Edits to a nanobody against an elongation factor EFG domain-containing protein

The target was an elongation factor EFG domain-containing protein from the Terrabacteria group.

Target sequence: MSFEIASIQALKQGLKDAQPVLLEPVVSLHVKVPDSYTGEVISDLNVKRGRILGMTPDDGITQIDAEVPLAEIQRYAQDLRSVSHGKGTYTLEFNHYDQVPPNLEVKIIEDAKRDKLEEAA

Starting nanobody, numbered sequentially like the target: EVQLVESGGGLVQAGGSLRLSCVASGIDISNDDLAWYRQPPGNERDWVATIYKGNTYYADSVKGRFTVSRDNAKNTLYLQMNSLEPEDTATYYCWDFNNRIWGQGTLVTVSS

Here is the predicted structure of the unmutated complex.
Amino acid sequence: MSFEIASIQALKQGLKDAQPVLLEPVVSLHVKVPDSYTGEVISDLNVKRGRILGMTPDDGITQIDAEVPLAEIQRYAQDLRSVSHGKGTYTLEFNHYDQVPPNLEVKIIEDAKRDKLEEAA
Amino acid sequence: EVQLVESGGGLVQAGGSLRLSCVASGIDISNDDLAWYRQPPGNERDWVATIYKGNTYYADSVKGRFTVSRDNAKNTLYLQMNSLEPEDTATYYCWDFNNRIWGQGTLVTVSS
Repeated sequence: MSFEIASIQALKQGLKDAQPVLLEPVVSLHVKVPDSYTGEVISDLNVKRGRILGMTPDDGITQIDAEVPLAEIQRYAQDLRSVSHGKGTYTLEFNHYDQVPPNLEVKIIEDAKRDKLEEAA
Repeated sequence: EVQLVESGGGLVQAGGSLRLSCVASGIDISNDDLAWYRQPPGNERDWVATIYKGNTYYADSVKGRFTVSRDNAKNTLYLQMNSLEPEDTATYYCWDFNNRIWGQGTLVTVSS
């Protein structure tokens, strides 16, 4: 061995078969607004590629829970103040990473495939 | 007297369909933000769908299977539920965000 060499070659093959993807951070967003502003808040989050996970009414206030790409909410304090007429508050926390748009991914994958073919030769 | 009354619940087999109705009396809901919620047995009340000025929004678990709509002439909110699954078993409630009132609920049971 052979054994050590075969293990190294099996690991190299696993890395070549991986298809690397580009990721972007997604946050959990928790918004509290008076009930009458829920429509404007969810409409704004929809424009921001947000995914509404829940809406919980509690004593005149609705909490809206969503997952939103971090890139879409860089100015969310200002945006929320605008759509909620100053009445909304929010918190956020990191959730996970998601894939970047496919057209950029295609070029990266094609470059990686070329490199893999050269290694195999 | 101001109230929302749901109807249309019942027992249905998996893969089946039901249409729920929520009729408002004592208030006009034609310009309100309205929603459907459901409470599965032994669990908290979960959001299902919202209608706002002709725009509709759905929880991921029901998207593509459920459709929320309203008929302003009948002062009624609807929920069309297709491709029902046992996990959809719950008491379904309508909610008016503007007047902050709940309906009384209608039970939907989906058997396998």

Every structure and binding outcome described here came from computation rather than experiment.

Design 1. The edit F97D was made in CDR3 of the starting binder, which served as the template. F97 had packed against the target's D35, T38, M55 and T62. F97D was expected to lower affinity for the target sharply, and the template was kept. The variant could not be placed on the target with confidence, so its contacts were unknown. Aspartate probably suited the site poorly because it removed a broad nonpolar ring and brought a negative charge toward the target's D35.

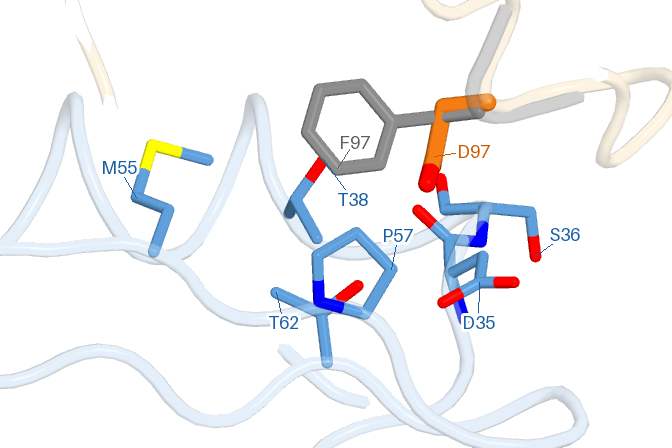
F97D laid onto the template's pose near target D35, T38, M55 and T62, with the old side chain in gray, the new one in orange and target residues in blue. The close-ups each come from a single predicted structure, whose polar contacts are dashed; the discussion ignores those that don't recur across predictions.

Design 2. F97K replaced the same ring, which lay against target D35, T38, M55 and T62, with a flexible, positively charged chain. The predicted affinity conferred by F97K trailed that of the template, and the edit was dropped. No reliable pose emerged. Lysine could in principle pair with D35, but the loss with either charge suggested that this site valued the ring's packing more than an ionic partner.

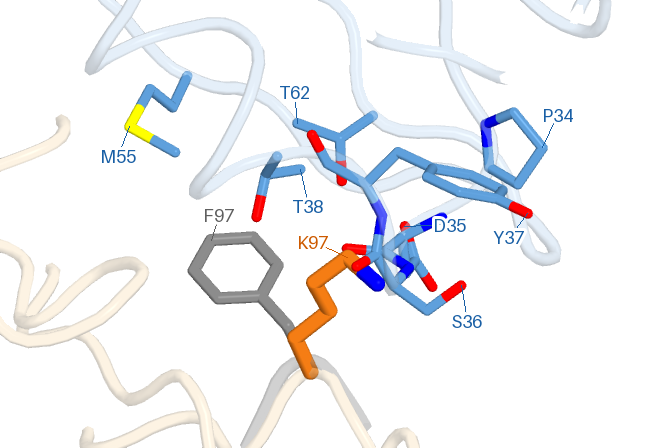
F97K overlaid on the template's pose, with target D35, T38, M55 and T62.

Design 3. K53R exchanged one basic residue for another in the binder's CDR2, where K53 had made no consistent contact with the target. Once K53R was introduced, the modelled interaction strengthened greatly, and this design became the template. R53 made no consistent contact either. Elsewhere, the binder's R100 gained a hydrogen bond to the backbone of target G60, while its F97 lost contact with target M55. Any benefit was presumably indirect, and these shifts did not clearly explain its size.

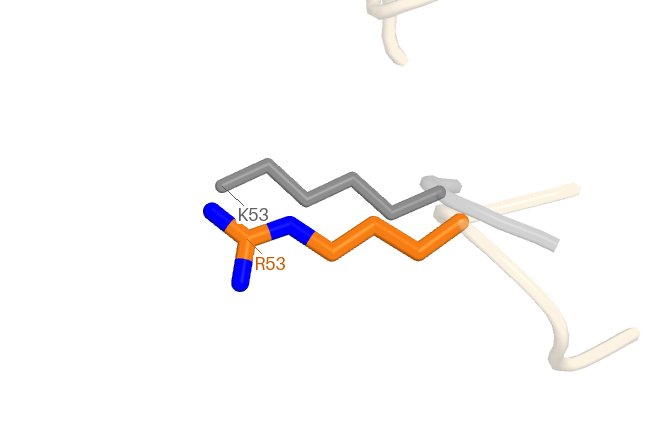
K53R, with no target residue near enough to be drawn.

Design 4. F97Y added a hydroxyl to the binder's ring, which in the new template touched target D35, T38 and T62. The prediction flagged F97Y as a large possible affinity loss, and it was not kept. Y97 packed against T38, M55 and T62 but no longer against D35, and the binder's R100 lost its hydrogen bond to the target's G60 backbone. The hydroxyl may have needed more room, or a polar partner, forcing the ring to sit differently.

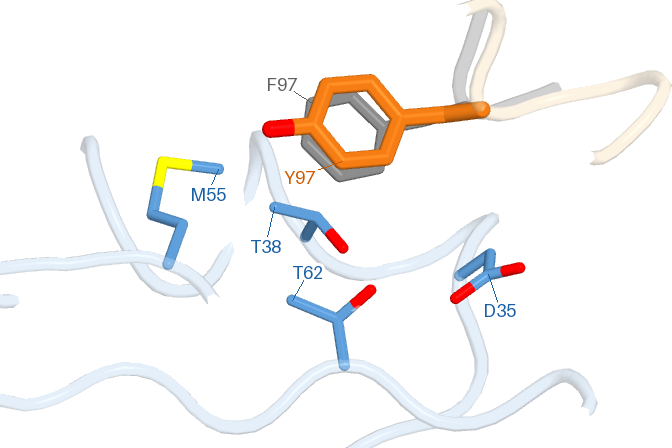
F97Y among target D35, T38, M55 and T62.

Design 5. F97W put a larger, two-ring side chain where the binder's phenylalanine had met target D35, T38 and T62. From the model, it seemed that F97W left affinity much lower, so the template stood. W97 lay against target M55, P57 and T62, giving up D35 and T38. The binder also lost the hydrogen bond from its D33 to the target's G39 backbone, and the packing of its Y52 and R100 on target S43 and D35, respectively. The extra bulk probably disturbed the fit along the target's helix.

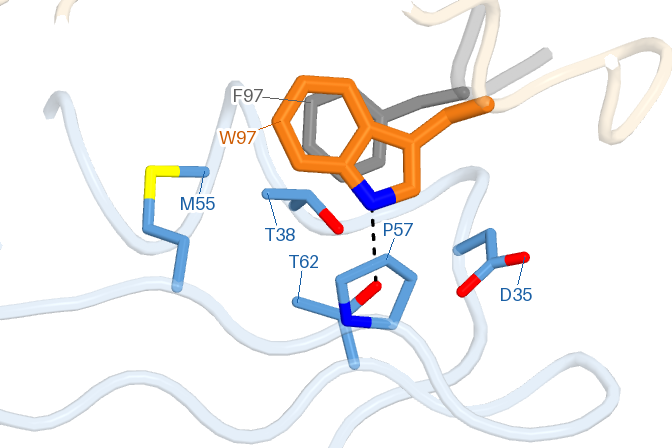
F97W with target D35, T38, M55, P57 and T62.

Design 6. R100K changed another CDR3 residue. The binder's R100 had touched target D35 and G60, forming a salt bridge with the first and a hydrogen bond to the backbone of the second. Predicted binding after R100K was far weaker, and arginine was retained. K100 still touched both residues but made neither polar interaction. Positive charge alone was evidently insufficient: arginine's longer reach and flat guanidinium group, with its several hydrogen bond donors, probably matched this site better than a single amine.

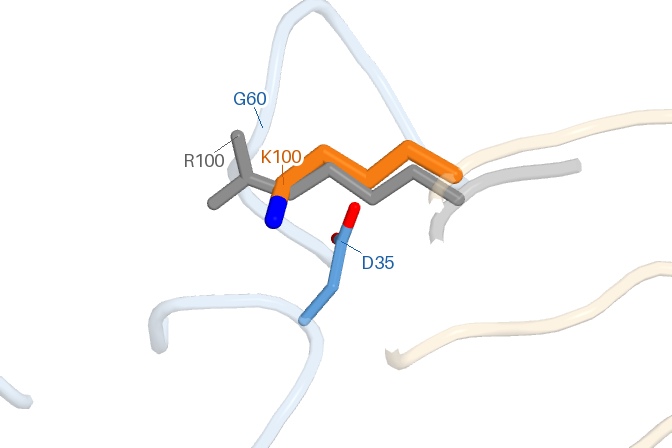
R100K beside target D35 and G60.

Design 7. F97L kept the binder's side chain nonpolar but removed the ring that had rested on target D35, T38 and T62. F97L was expected to reduce affinity substantially and was set aside. The computation did not settle on a trustworthy pose. Hydrophobicity by itself seemed not to be enough, perhaps because leucine was too short and lacked a flat face to spread across these residues.

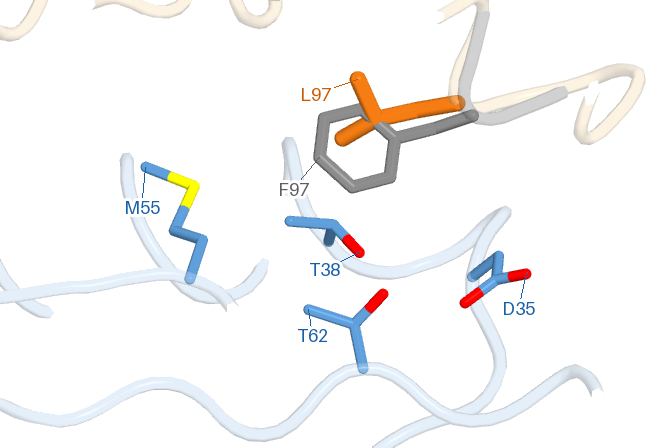
F97L superimposed on the template's pose, near target D35, T38, M55 and T62.

Design 8. F97I placed a nonpolar side chain that branches next to the backbone where the binder's ring had contacted target D35, T38 and T62. The computed affinity conferred by F97I fell far behind that of the template, which stayed in place. Its position on the target was uncertain. Like leucine, isoleucine probably could not fill the space left by phenylalanine, and its early branch may also have constrained the loop.

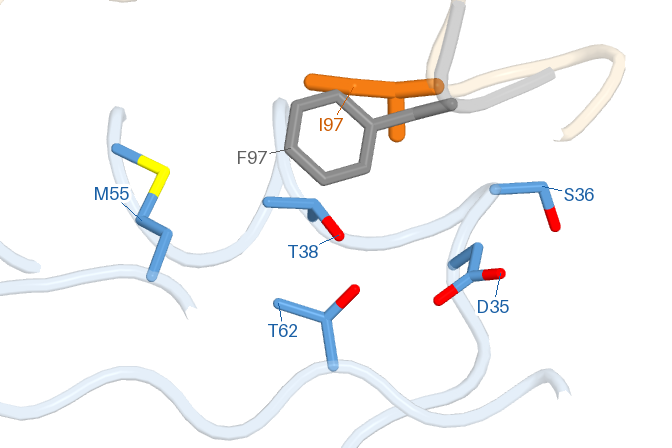
F97I laid onto the template's pose, with target D35, T38, M55 and T62.

Design 9. F97K was tried again, now in a binder carrying R53, where F97 packed against target D35, T38 and T62. Once F97K was introduced, the predicted interaction weakened greatly, and the edit was again discarded. There was no dependable pose from which to read contacts. The result on both templates supported the idea that a flexible, charged chain could not stand in for the ring, even with an acidic target residue close by.

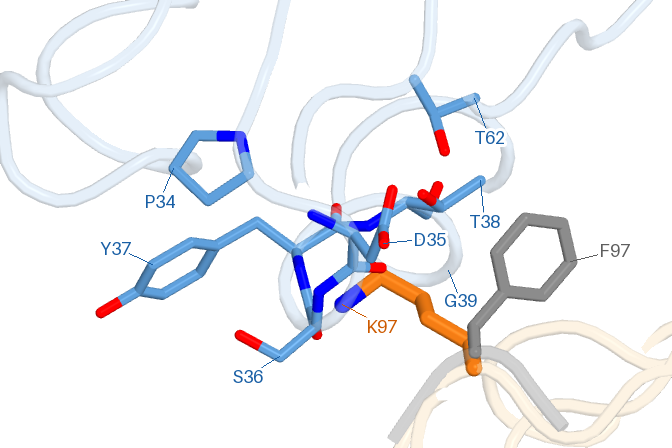
F97K overlaid on the R53 template's pose, near target D35, T38 and T62.

Design 10. W95Y shrank an aromatic residue in the binder's CDR3, where W95 had packed against target P57. The model flagged W95Y as a possible affinity loss, and the template was unchanged. Y95 kept the P57 contact and added a hydrogen bond to target D35. However, the binder's R100 lost both its salt bridge with D35 and its hydrogen bond to the target's G60 backbone. The smaller ring may have covered the proline less well, and its hydroxyl may have competed with R100 for D35.

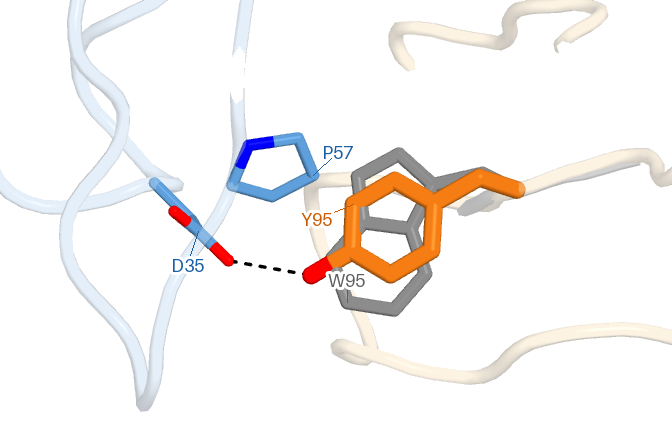
W95Y with target D35 and P57.

Design 11. W95N substituted a small polar amide for the binder's tryptophan, which had lain against target P57. It appeared from the prediction that W95N left affinity far lower, so W95 stayed. The variant had no reliable placement on the target. Proline packs well against aromatic faces, and the order of the outcomes, tryptophan ahead of tyrosine and asparagine last, suggested that a broad ring mattered here.

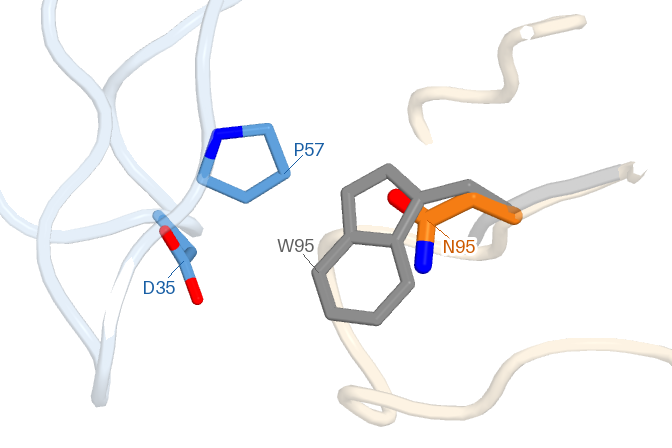
W95N superimposed on the template's pose, beside target D35 and P57.

Design 12. T50M lengthened a small CDR2 side chain. The binder's T50 had touched I42 in the target's helix and M55 in its strand. Modelled binding after T50M was much weaker, and the edit was not carried forward. M50 touched only M55. The binder's R53 gained a salt bridge with target E40, and its Y57 reached target S43. But its D33 lost the hydrogen bond to the target's G39 backbone, and its W47 and F97 came away from target L53 and T62, respectively. Methionine was probably too long for this space and shifted the surrounding interface.

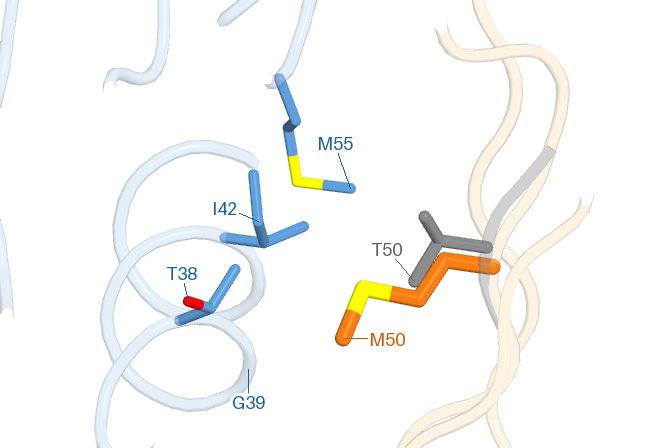
T50M among target T38, G39, I42 and M55.

Design 13. Y52L replaced a CDR2 aromatic that had rested against G39, E40 and S43 in the target's helix. Y52L was expected to leave affinity roughly intact, and the template remained as it was. L52 packed on target G39 and I42. The binder's Y57 and W95 picked up contacts with target I52 and D35, respectively, while its K63 came close to the similarly charged target R51. Its F97 lost target T62, and its R100 lost both packing and hydrogen bonding with target G60. These changes may have balanced out, and this position did not appear to require a ring.

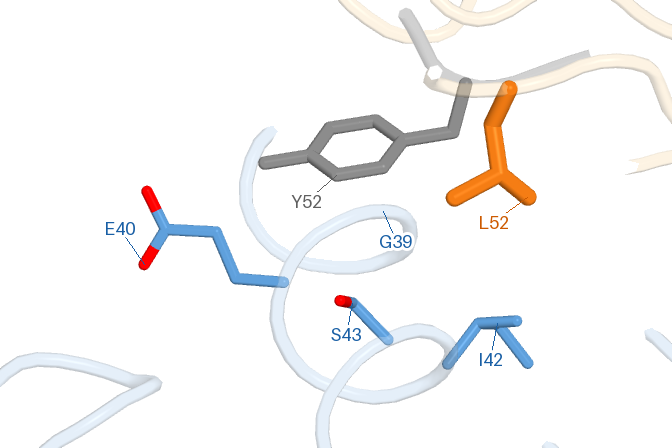
Y52L against target G39, E40, I42 and S43.

Design 14. D28T removed a negative charge from the binder's CDR1, where D28 had no persistent contact with the target. The predicted affinity conferred by D28T far exceeded that of the template, and this design took over that role. T28 also had no persistent contact. The binder's D33, however, gained a hydrogen bond to target T38 and packed on target G39, and its Y57 gained target I52. Its R100 lost its hydrogen bond and packing with target G60. The edit may have let CDR1 settle closer to the helix, though the contacts did not establish a cause.

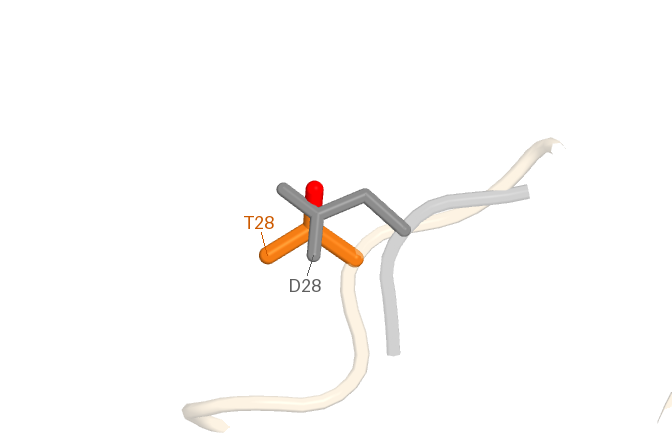
D28T, with no target residue close enough to appear.

Design 15. F97N put a neutral polar side chain in place of the binder's ring, which in this template touched target D35, T38, M55 and T62. Once F97N was introduced, the computed interaction weakened markedly, and phenylalanine was kept. No pose could be assigned with confidence. Since asparagine carries no charge, the missing ring was the likeliest cause, consistent with the other nonaromatic replacements.

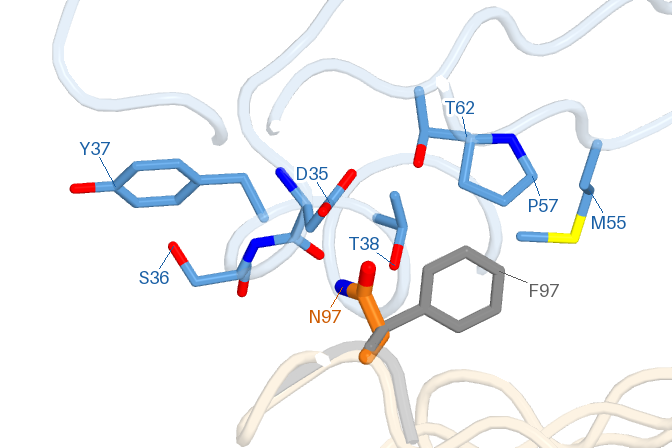
F97N laid onto the template's pose, near target D35, T38, M55 and T62.

Design 16. N98R introduced a long, basic side chain in the binder's CDR3, where N98 had only grazed target S36. The prediction flagged N98R as possibly making little difference to affinity, and it was not adopted. R98 found no lasting contact with the target. This position probably lay at the rim of the interface, where there was little to lose and the added charge had no partner.

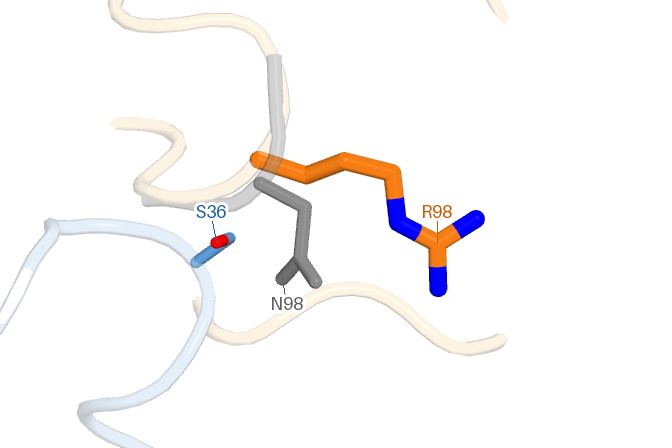
N98R near target S36.

The best design overall was design 14, which carried K53R and D28T. It was predicted to bind far better than the starting nanobody, with a confidently modelled interface, although neither edited residue held a steady contact with the target.

Final sequence: EVQLVESGGGLVQAGGSLRLSCVASGITISNDDLAWYRQPPGNERDWVATIYRGNTYYADSVKGRFTVSRDNAKNTLYLQMNSLEPEDTATYYCWDFNNRIWGQGTLVTVSS

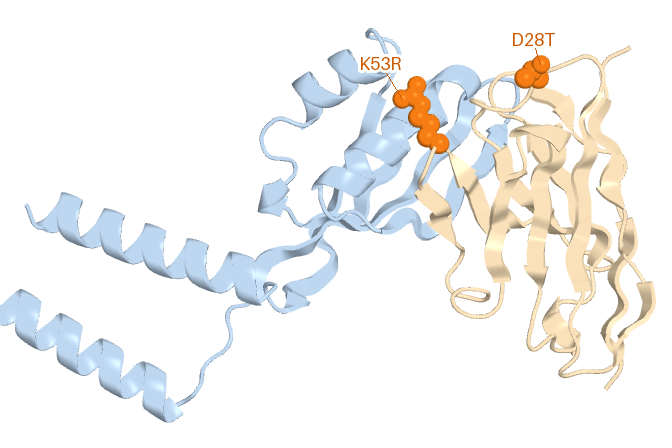
The whole final complex, with the target in pale blue, the binder in pale orange and the side chains that differ from the start as orange spheres.

The predictions favored a binder that covered both the target's helical stretch from D35 to N46 and its strand from R51 to P57. The clearest preferences lay in the binder's CDR3. Position 97 called for phenylalanine against target D35, T38, M55 and T62, since larger aromatic, aliphatic, polar and charged replacements all fared worse. Position 95 favored tryptophan on target P57, and position 100 favored arginine, salt-bridged to target D35. That arginine's hydrogen bond to target G60 appeared dispensable.

In the binder's CDR2, position 50 favored the small threonine over methionine, while position 52 accepted tyrosine or leucine against the helix. Other binder residues supported the final model but were never varied. D33 hydrogen bonded to target T38 and the G39 backbone, Y37 to the target's M55 backbone, and D60 formed a salt bridge with target R51. The binder's W47, Y57 and W102 supplied aromatic packing on the target's I52 to M55 stretch, its I42, N46 and I52, and its P57, respectively.

Overall, the predictions favored keeping this core, with arginine at binder position 53 and threonine at 28, and saw no gain from arginine at 98. They argued against changing the rings at 95 and 97, adding bulk at 50, or treating lysine as a substitute for arginine at 100.